# Fitting a Minibinder to Pyridoxamine 5'-Phosphate Oxidase

A surface that mixes nonpolar side chains with charges of both signs poses a double problem: a binder must cover the greasy parts closely while leaving nearby polar groups with suitable partners. The site considered here, on pyridoxamine 5'-phosphate oxidase from Corynebacterium, is such a surface. All structures and binding outcomes below were computed from modelled interfaces, not measured.

Target sequence: MDYTEHLSALDILRRNRLVMLTATNTDGALQAQPMAAQKITDDGTVWFFLNTDSDLAKATQHKPEVNLAVAEKGSWISFSGTATLVDDKEKIDQLWSTTVADWFPQGKEDPAVALLKFQTETAKRWDSQTNNDSQTISFNTNQ

Starting binder, 71 residues: SEGHTDEELLEIIIMKMNQVDDPGGKNKAELRAAVREIYRILRRRGDEEILAKLRFFAQFSSAETAALVTN

This is the structural model for those sequences.
């Protein structure tokens, strides 16, 4: 396992926090929307804020398999894993920022505030410098 | 909003556009007004890379919501 490949893949996320998140909505269709990653940890966990009653929240409760796609010039990466809703006041407080406060003008005690915890299982990366050969990265090796 | 970086404003405007399009969303008139105001700020700052990213992500919004950031 190449720990440097994990960090390199996550660095793309850290530079490009607006990602395309794809989930399966309740009618079975795949739907993608942009989402802003608020925290990215070295084990491949990615945290997002969302409304608890949003279509995305309902989709992940229905089917937790999610994909995050991100690109920057010459590199593309797909993160496959699962997403779960987290109602944890301590974590919400920890991740709260002036940016997030603009999304929730009633504050972090607003009952609509929730976290989506994405846990990467695998990532696949394409890079134009490597003639677009893909590279598969597993995130489950540091248990 | 004026204390935010361009990248922060981009995140804020995209998330507010998602909230406009969410069927369960509240206070949509205020959300739309906020989107228009943030867009005005980003246009005034003039970073073409940021504006290109906004145009790209706006394609995933409804046509009505995307129109908030096309003029």
């Amino acid at each position: 396992m190449d720990y440097t490949e994990h960090l390199s893949a996550l660095d793309i996320l850290r530079r490009n926090r607006l990602v395309m998140l794809t989930a399966t909505n309740t009618d079975g269709a795949l739907q993608a929307q942009p989402m802003a990653a608020q925290k990215i940890t070295d084990d491949g966990t990615v945290w997002f804020f969302l409304n608890t009653d949003s279509d995305l929240a309902k989709a992940t409760q229905h089917k937790p398999e999610v994909n995050l796609a991100v690109a920057e010039k010459g590199s593309w990466i797909s993160f496959s894993g699962t997403a779960t809703l987290v109602d944890d006041k301590e974590k919400i407080d920890q991740l709260w920022s002036t940016t997030v406060a603009d999304w929730f003008p009633q504050g972090k005690e607003d009952p609509a505030v929730a976290l989506l915890k994405f846990q990467t299982e695998t990532a696949k990366r394409w890079d134009s410098q490597t003639n677009n050969d893909s590279q598969t990265i597993s995130f489950n090796t540091n248990q | 909003s004026e204390g935010h970086t361009d990248e922060e404003l981009l995140e804020i405007i995209i998330m507010k556009m998602n909230q406009v399009d969410d069927p369960g969303g509240k206070n949509k008139a205020e959300l739309r007004a906020a989107v228009r105001e943030i867009y005005r700020i980003l246009r005034r700052r003039g970073d073409e890379e940021i504006l290109a990213k906004l145009r790209f992500f706006a394609q995933f919004s409804s046509a009505e919501t995307a129109a908030l950031v096309t003029n």

The target's strands presented Leu18, Met20, Pro34, Met35 and Ala36, its helices Asp55, Thr98, Thr99, Asp102 and Trp103, and its loops Arg17 and Ser54. The binder met them with its first helix, the flanking loops and two phenylalanines from its third helix. Each candidate was made from, and compared with, the best design so far, called the incumbent.

## 1. His4Arg

Carrying His4Arg, the binder formed a predicted interaction that roughly matched the incumbent's. In the binder's opening loop, His4 had rested against target Thr98 and hydrogen-bonded to Asp102. Arginine instead bonded to the Thr98 backbone and formed a salt bridge with Asp102, apparently an even exchange. The starting design was retained.

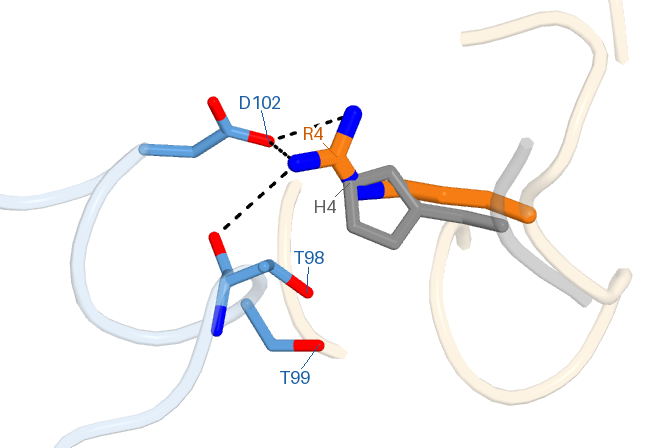
His4Arg beside target Thr98, Thr99 and Asp102, with the old side chain gray, the new one orange and target residues blue. Each close-up shows one of several predicted models, with close polar atoms joined by dashes; the discussion ignores those that don't recur across predictions.

## 2. Glu11Lys

The sequence containing Glu11Lys was predicted to bind far more loosely and was discarded. Glu11, in the first helix, had formed a salt bridge with target Arg17 while lying against Leu18 and Ala36. The candidate had no reliable modelled pose, but reversing the charge presumably turned attraction to Arg17 into repulsion.

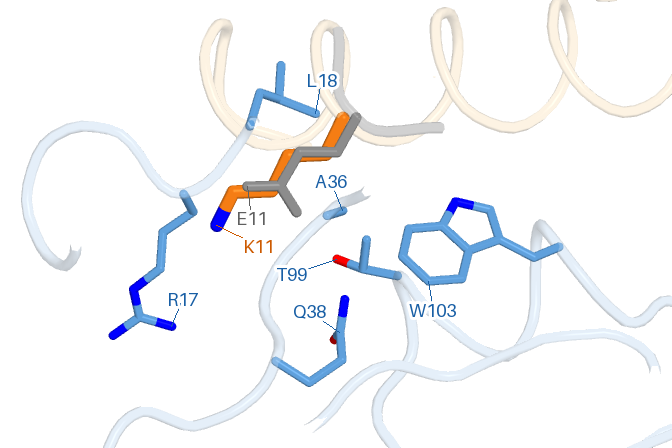
Glu11Lys with target Arg17, Leu18 and Ala36.

## 3. Glu8Gln and Phe60Leu

Glu8Gln with Phe60Leu made the binder far inferior in predicted binding, and neither was kept. Glu8 in the first helix had only grazed target Thr99, whereas Phe60 in the third had leaned on target Met20. Losing the ring may have mattered, but no dependable pose emerged and the two effects could not be separated.

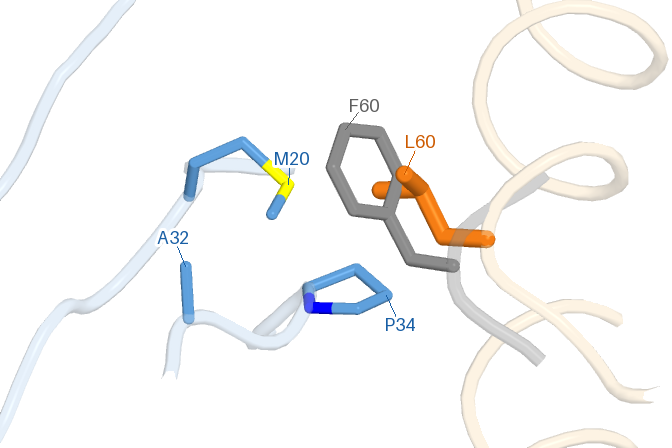
Phe60Leu with target Met20, Ala32 and Pro34.

## 4. Ile14Tyr

Judged against the incumbent, Ile14Tyr conferred greatly diminished predicted binding and was rejected. From the first helix, Ile14 had nestled against target Leu18 and Pro34. The candidate could not be placed with confidence; a long phenolic side chain probably fitted poorly in this nonpolar space.

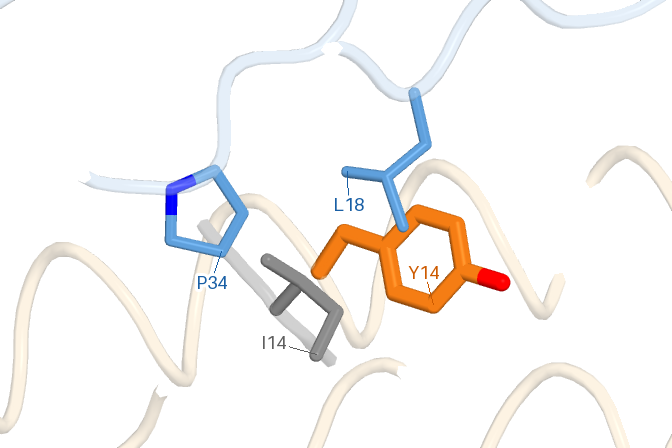
Ile14Tyr with target Leu18 and Pro34.

## 5. Phe60Met

With Phe60Met, the binder's computed affinity fell, and the incumbent stood. The contact between the binder's Phe60 and target Met20 gave way to an uncertain pose. Aromatic rings associate favorably with methionine sulfur, and a flexible chain may have been a poor replacement for that broad, rigid face.

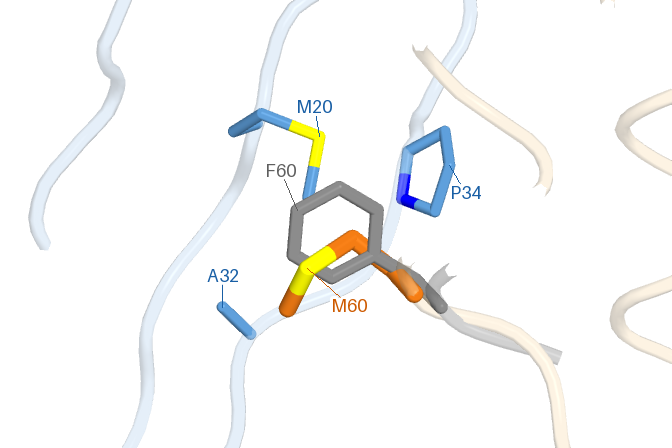
Phe60Met with target Met20, Ala32 and Pro34.

## 6. Glu11Gly and Ile12Trp

Carrying Glu11Gly and Ile12Trp, the binder formed a far weaker predicted interaction, with no trustworthy pose. Glycine removed the carboxylate that paired with target Arg17 and is also a poor helix former. Tryptophan added bulk where Ile12 had lain against target Thr99 and Asp102. Either could have been responsible, and both were dropped.

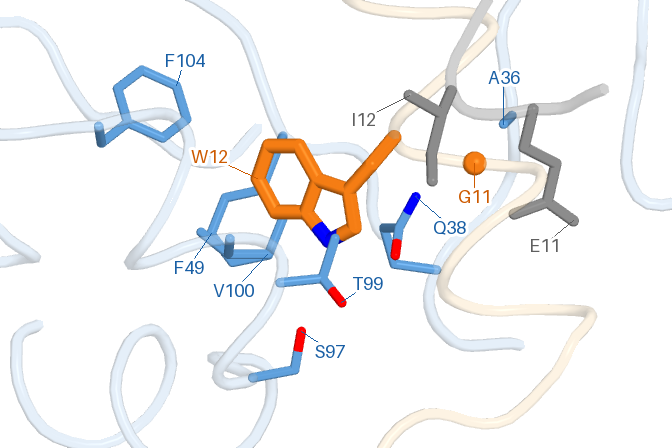
Glu11Gly and Ile12Trp with target Ala36, Gln38, Phe49 and Thr99.

## 7. Leu10Phe and Met15Val

The sequence containing Leu10Phe and Met15Val bound far more loosely in the prediction and was set aside. In the first helix, Leu10 had touched target Leu18, and Met15 had reached target Met35, Ala36 and Trp103. One side chain grew while the other shortened and branched, but without a credible pose neither could be singled out.

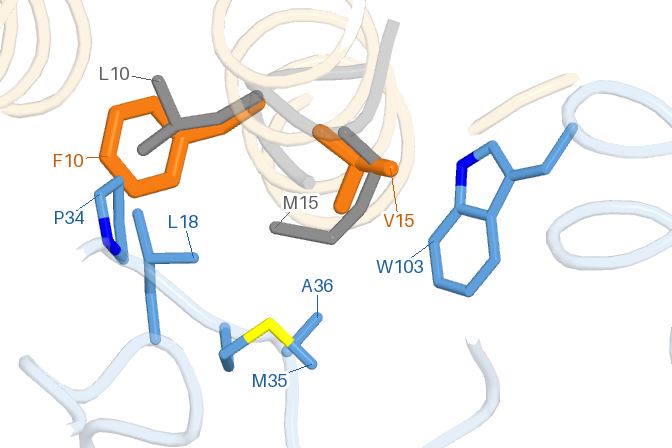
Leu10Phe and Met15Val with target Leu18, Met35, Ala36 and Trp103.

## 8. Pro23Lys

In predicted binding, Pro23Lys made the binder far superior, and this candidate became the incumbent. Pro23, in the loop after the first helix, had simply rested against target Asp55. Lysine preserved that contact and added a hydrogen bond from its own backbone. The binder's Asp22 also settled against Asp55, while its Met15 lost contact with target Ala36.

Proline lacks an amide hydrogen, so supplying that donor plausibly explained the gain. A positive charge near Asp55 may also have helped, although no salt bridge appeared.

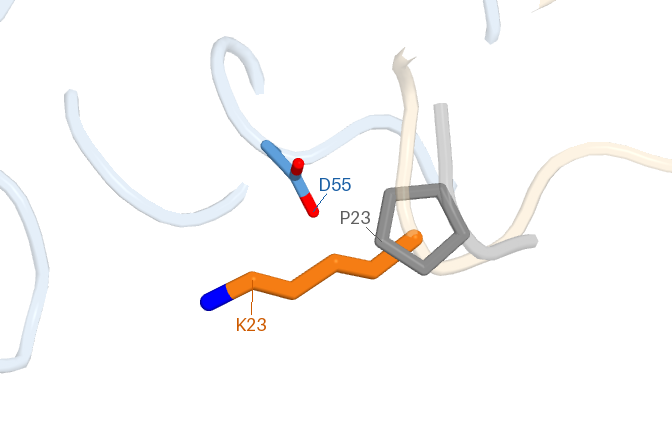
Pro23Lys with target Asp55.

## 9. Ile14Tyr and Asp22Met

Relative to the new incumbent, Ile14Tyr with Asp22Met conferred much poorer predicted binding and no reliable pose. The binder's Asp22 had touched target Ser54 and Asp55 and hydrogen-bonded to the Asp55 backbone, despite their like charges. Since Ile14Tyr alone had been severely damaging, the result revealed little about removing that charge. Neither substitution was kept.

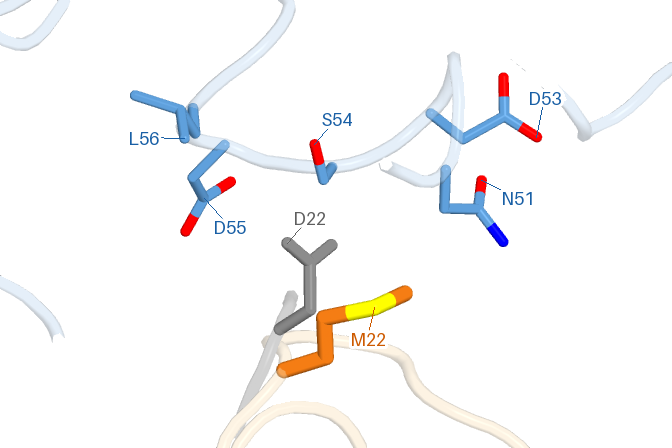
Asp22Met with target Asn51, Ser54 and Asp55.

## 10. Gly24Phe

When Gly24Phe was introduced, computed affinity declined, and the incumbent remained. This loop glycine had merely brushed target Asp55, whereas phenylalanine lay against target Asn51 and Asp53. The binder's Met15 regained target Ala36 and made a backbone hydrogen bond to Trp103, and its Gln19 bonded to Asn51. However, binder Asp22 and Lys23 lost their packing against Asp55, and the Lys23 backbone bond disappeared. Those losses apparently outweighed the new contacts.

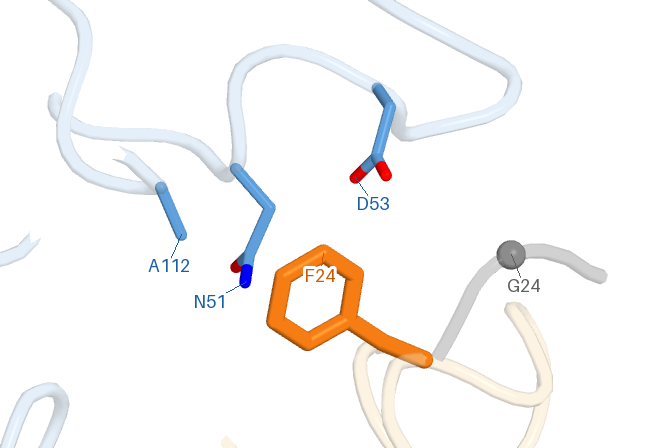
Gly24Phe with target Asn51, Asp53 and Ala112, the old binder laid onto the new pose.

## 11. Leu10Ile and Phe60His

Carrying Leu10Ile and Phe60His, the binder formed a weaker predicted interaction, and the pair was rejected. Ile10 still met target Leu18, and His60 still met target Met20, so the contacts did not explain the decline. Either the altered branching or the smaller, more polar ring could have contributed.

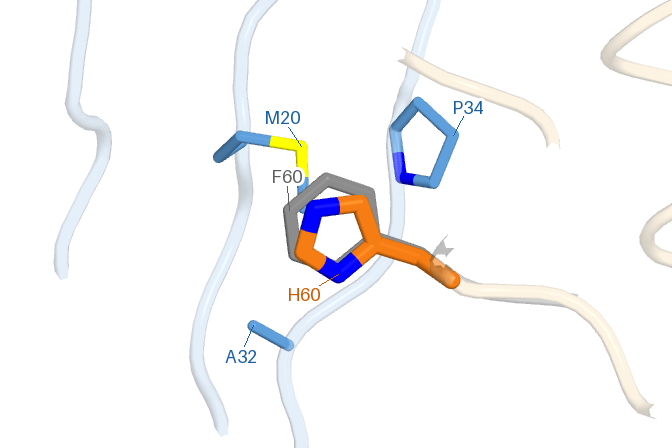
Phe60His with target Met20, Ala32 and Pro34.

## 12. Glu11Lys

The sequence containing Glu11Lys, now alongside Lys23, was predicted to bind far more loosely and was not retained. Lys11 lay against target Arg17, Leu18 and Ala36, but the salt bridge was gone. New packing and a hydrogen bond between binder Gln19 and target Trp103 did not compensate, suggesting that position 11 needed its negative charge.

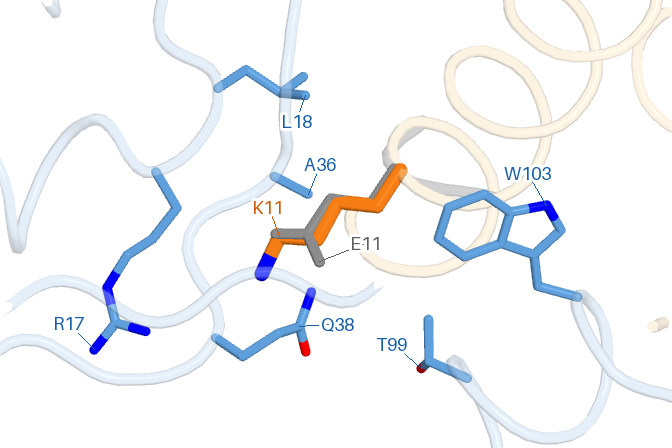
Glu11Lys with target Arg17, Leu18, Ala36 and Trp103.

## 13. Met15Gln

Met15Gln left the binder about on par with the incumbent in predicted binding, and methionine stayed. Met15 had contacted target Met35 and Trp103; glutamine kept only Trp103. A polar side chain of similar reach apparently sufficed, and the Met35 contact seemed dispensable.

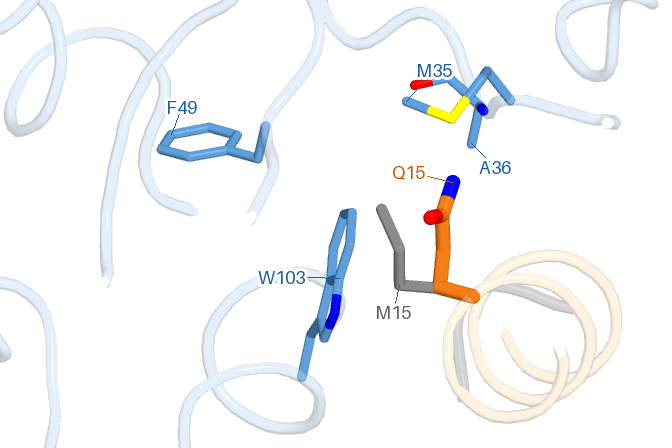
Met15Gln with target Met35, Ala36, Phe49 and Trp103.

## 14. Lys16Leu and Ala34Arg

Judged against the incumbent, Lys16Leu with Ala34Arg conferred improved predicted binding, and both were carried forward. Lys16 in the first helix had hydrogen-bonded to the backbone of target Asp102, a residue that leucine hardly reached. In the second helix, where Ala34 had made no lasting contact, arginine took over that bond.

The binder's Met15 also recovered target Ala36, and its Gln19 bonded to the Trp103 backbone. Engaging Asp102 from another helix may have seated the binder better, but neither substitution could be credited alone.

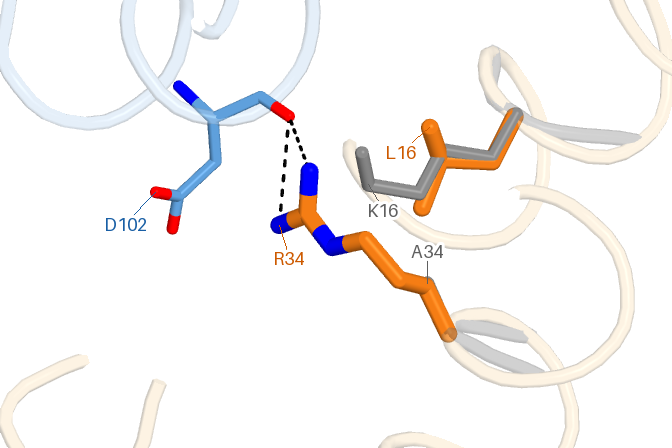
Lys16Leu and Ala34Arg with target Asp102.

## 15. Glu11Tyr and Ile12Ser

With Glu11Tyr and Ile12Ser, computed affinity fell sharply, and both were discarded. Tyr11 touched target Arg17, Leu18 and Ala36 without a salt bridge. Ser12 replaced isoleucine's packing against target Thr99, Asp102 and Trp103 with hydrogen bonds to the Thr99 backbone, Asp102 and Trp103. Binder Glu30 and Arg34 also reached target Pro105, and binder Phe60 reached target Pro34. These additions presumably could not repay the lost charge pairing, the lost nonpolar cover, or both.

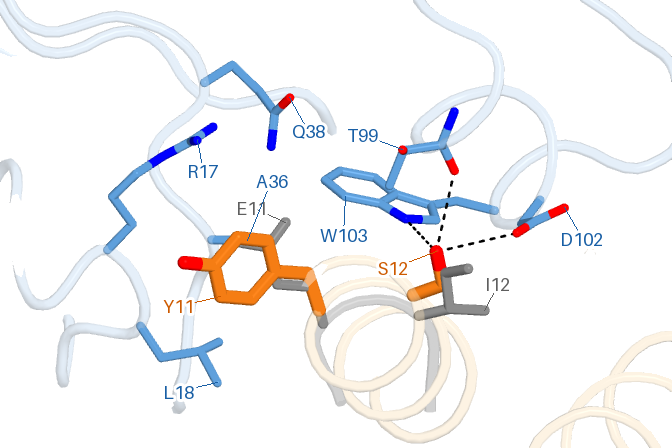
Glu11Tyr and Ile12Ser with target Arg17, Thr99, Asp102 and Trp103.

## 16. His4Arg and Ala29Pro

Carrying His4Arg and Ala29Pro, the binder roughly matched the incumbent's predicted interaction, so neither was adopted. Arg4 again traded histidine's contacts for a bond to the target's Thr98 backbone and a salt bridge with Asp102. Position 29, in the second helix, had no persistent target contact as either alanine or proline.

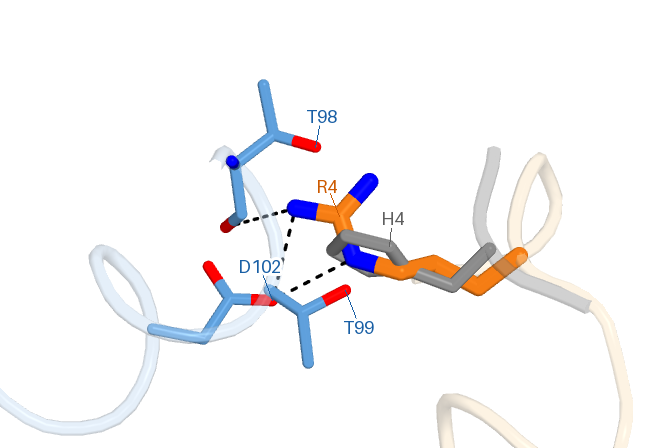
His4Arg with target Thr98, Thr99 and Asp102.

## 17. Lys53Arg

The sequence containing Lys53Arg was predicted to bind about as tightly as the incumbent, which stayed. Lys53 in the third helix had no stable target partner, and arginine only skimmed target Leu18. Binder Arg34 gained packing against target Asp102, but this conservative, peripheral change seemed to matter little.

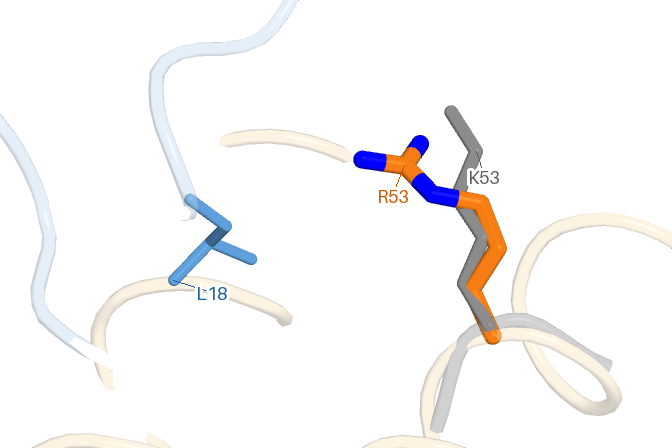
Lys53Arg with target Leu18.

## 18. Leu10Phe

Leu10Phe made the binder far inferior in predicted binding and was rejected. Phenylalanine still touched target Leu18, but binder Glu11 lost that residue, and binder Phe57 lost both Leu18 and Met20. Meanwhile, binder Glu30 and Leu31 met target Pro105. The larger ring seemed to have pushed its neighbors off the strand surface.

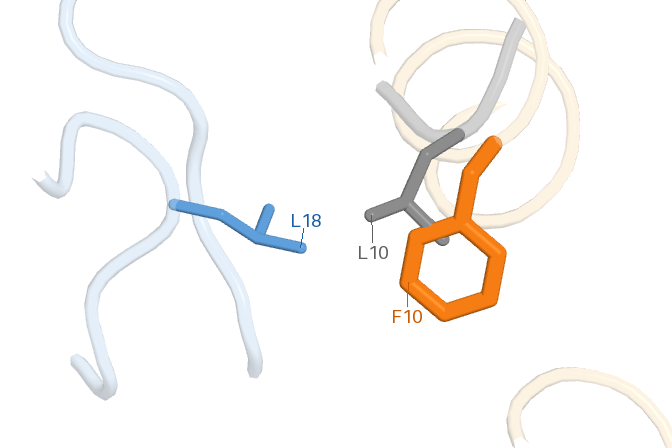
Leu10Phe with target Leu18.

## 19. His4Arg and Asp6Ser

Compared with the incumbent, His4Arg with Asp6Ser conferred essentially no change in predicted binding, and neither was kept. Arg4 once more bonded to the target's Thr98 backbone and paired with Asp102, without evident advantage over histidine. Neither aspartate nor serine at position 6, in the first helix, engaged the target consistently.

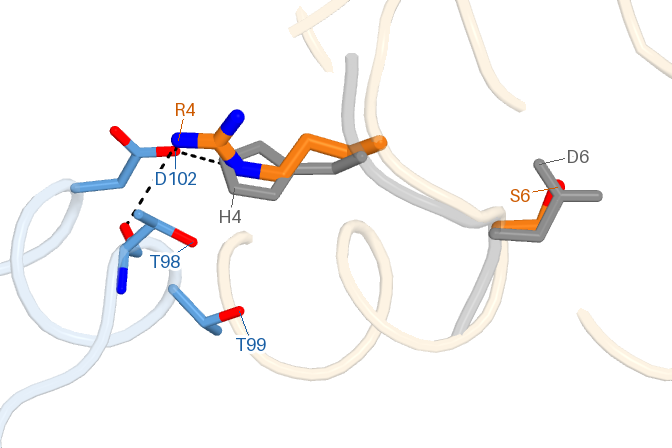
His4Arg and Asp6Ser with target Thr98, Thr99 and Asp102.

## The resulting design

The best design was candidate 14, combining Pro23Lys, Lys16Leu and Ala34Arg. It was predicted to bind far better than the starting design, with a confidently modelled interface.

Final sequence: SEGHTDEELLEIIIMLMNQVDDKGGKNKAELRARVREIYRILRRRGDEEILAKLRFFAQFSSAETAALVTN

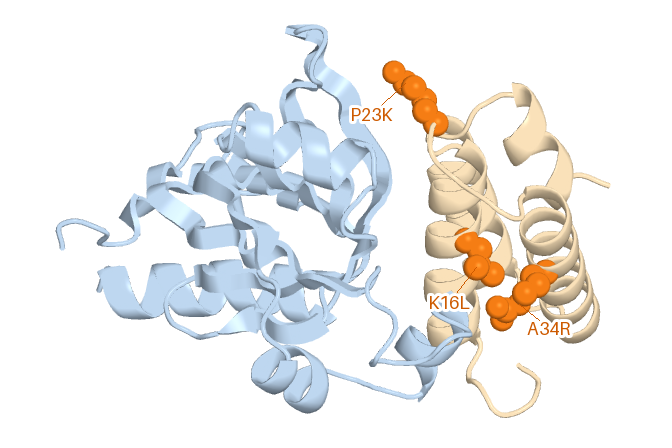
The whole final complex, with the target pale blue, the binder pale orange and side chains that differ from the start shown as orange spheres.

## What this target wants from a binder

The predictions favored a closely fitted nonpolar cover over target Leu18, Met20 and Pro34, supplied by the binder's Leu10, Ile14, Phe57 and Phe60. Aliphatic side chains suited positions 10 and 14, where phenylalanine and tyrosine, respectively, were costly. Phenylalanine was preferred at position 60. Binder Ile12 covered target Thr99, Asp102 and Trp103, although it was never varied alone, and position 15 accepted either methionine or glutamine against Trp103.

Around this core, the predictions favored glutamate at binder position 11 opposite target Arg17, lysine at 23 with its backbone available to target Asp55, and the pairing of Leu16 with an Arg34 that reached the target's Asp102 backbone. Binder Asn18 and Gln19 bonded to the backbones of target Pro34 and Trp103, respectively, but were not varied. Histidine and arginine served about equally at position 4.

The features to avoid were a positive charge at position 11, aromatic bulk at 10 or 14, proline at 23, and a large residue at 24 that drew the loop away from target Asp55. In these models, new contacts were of little use when they came at the expense of the established salt bridge, backbone bonding or nonpolar fit.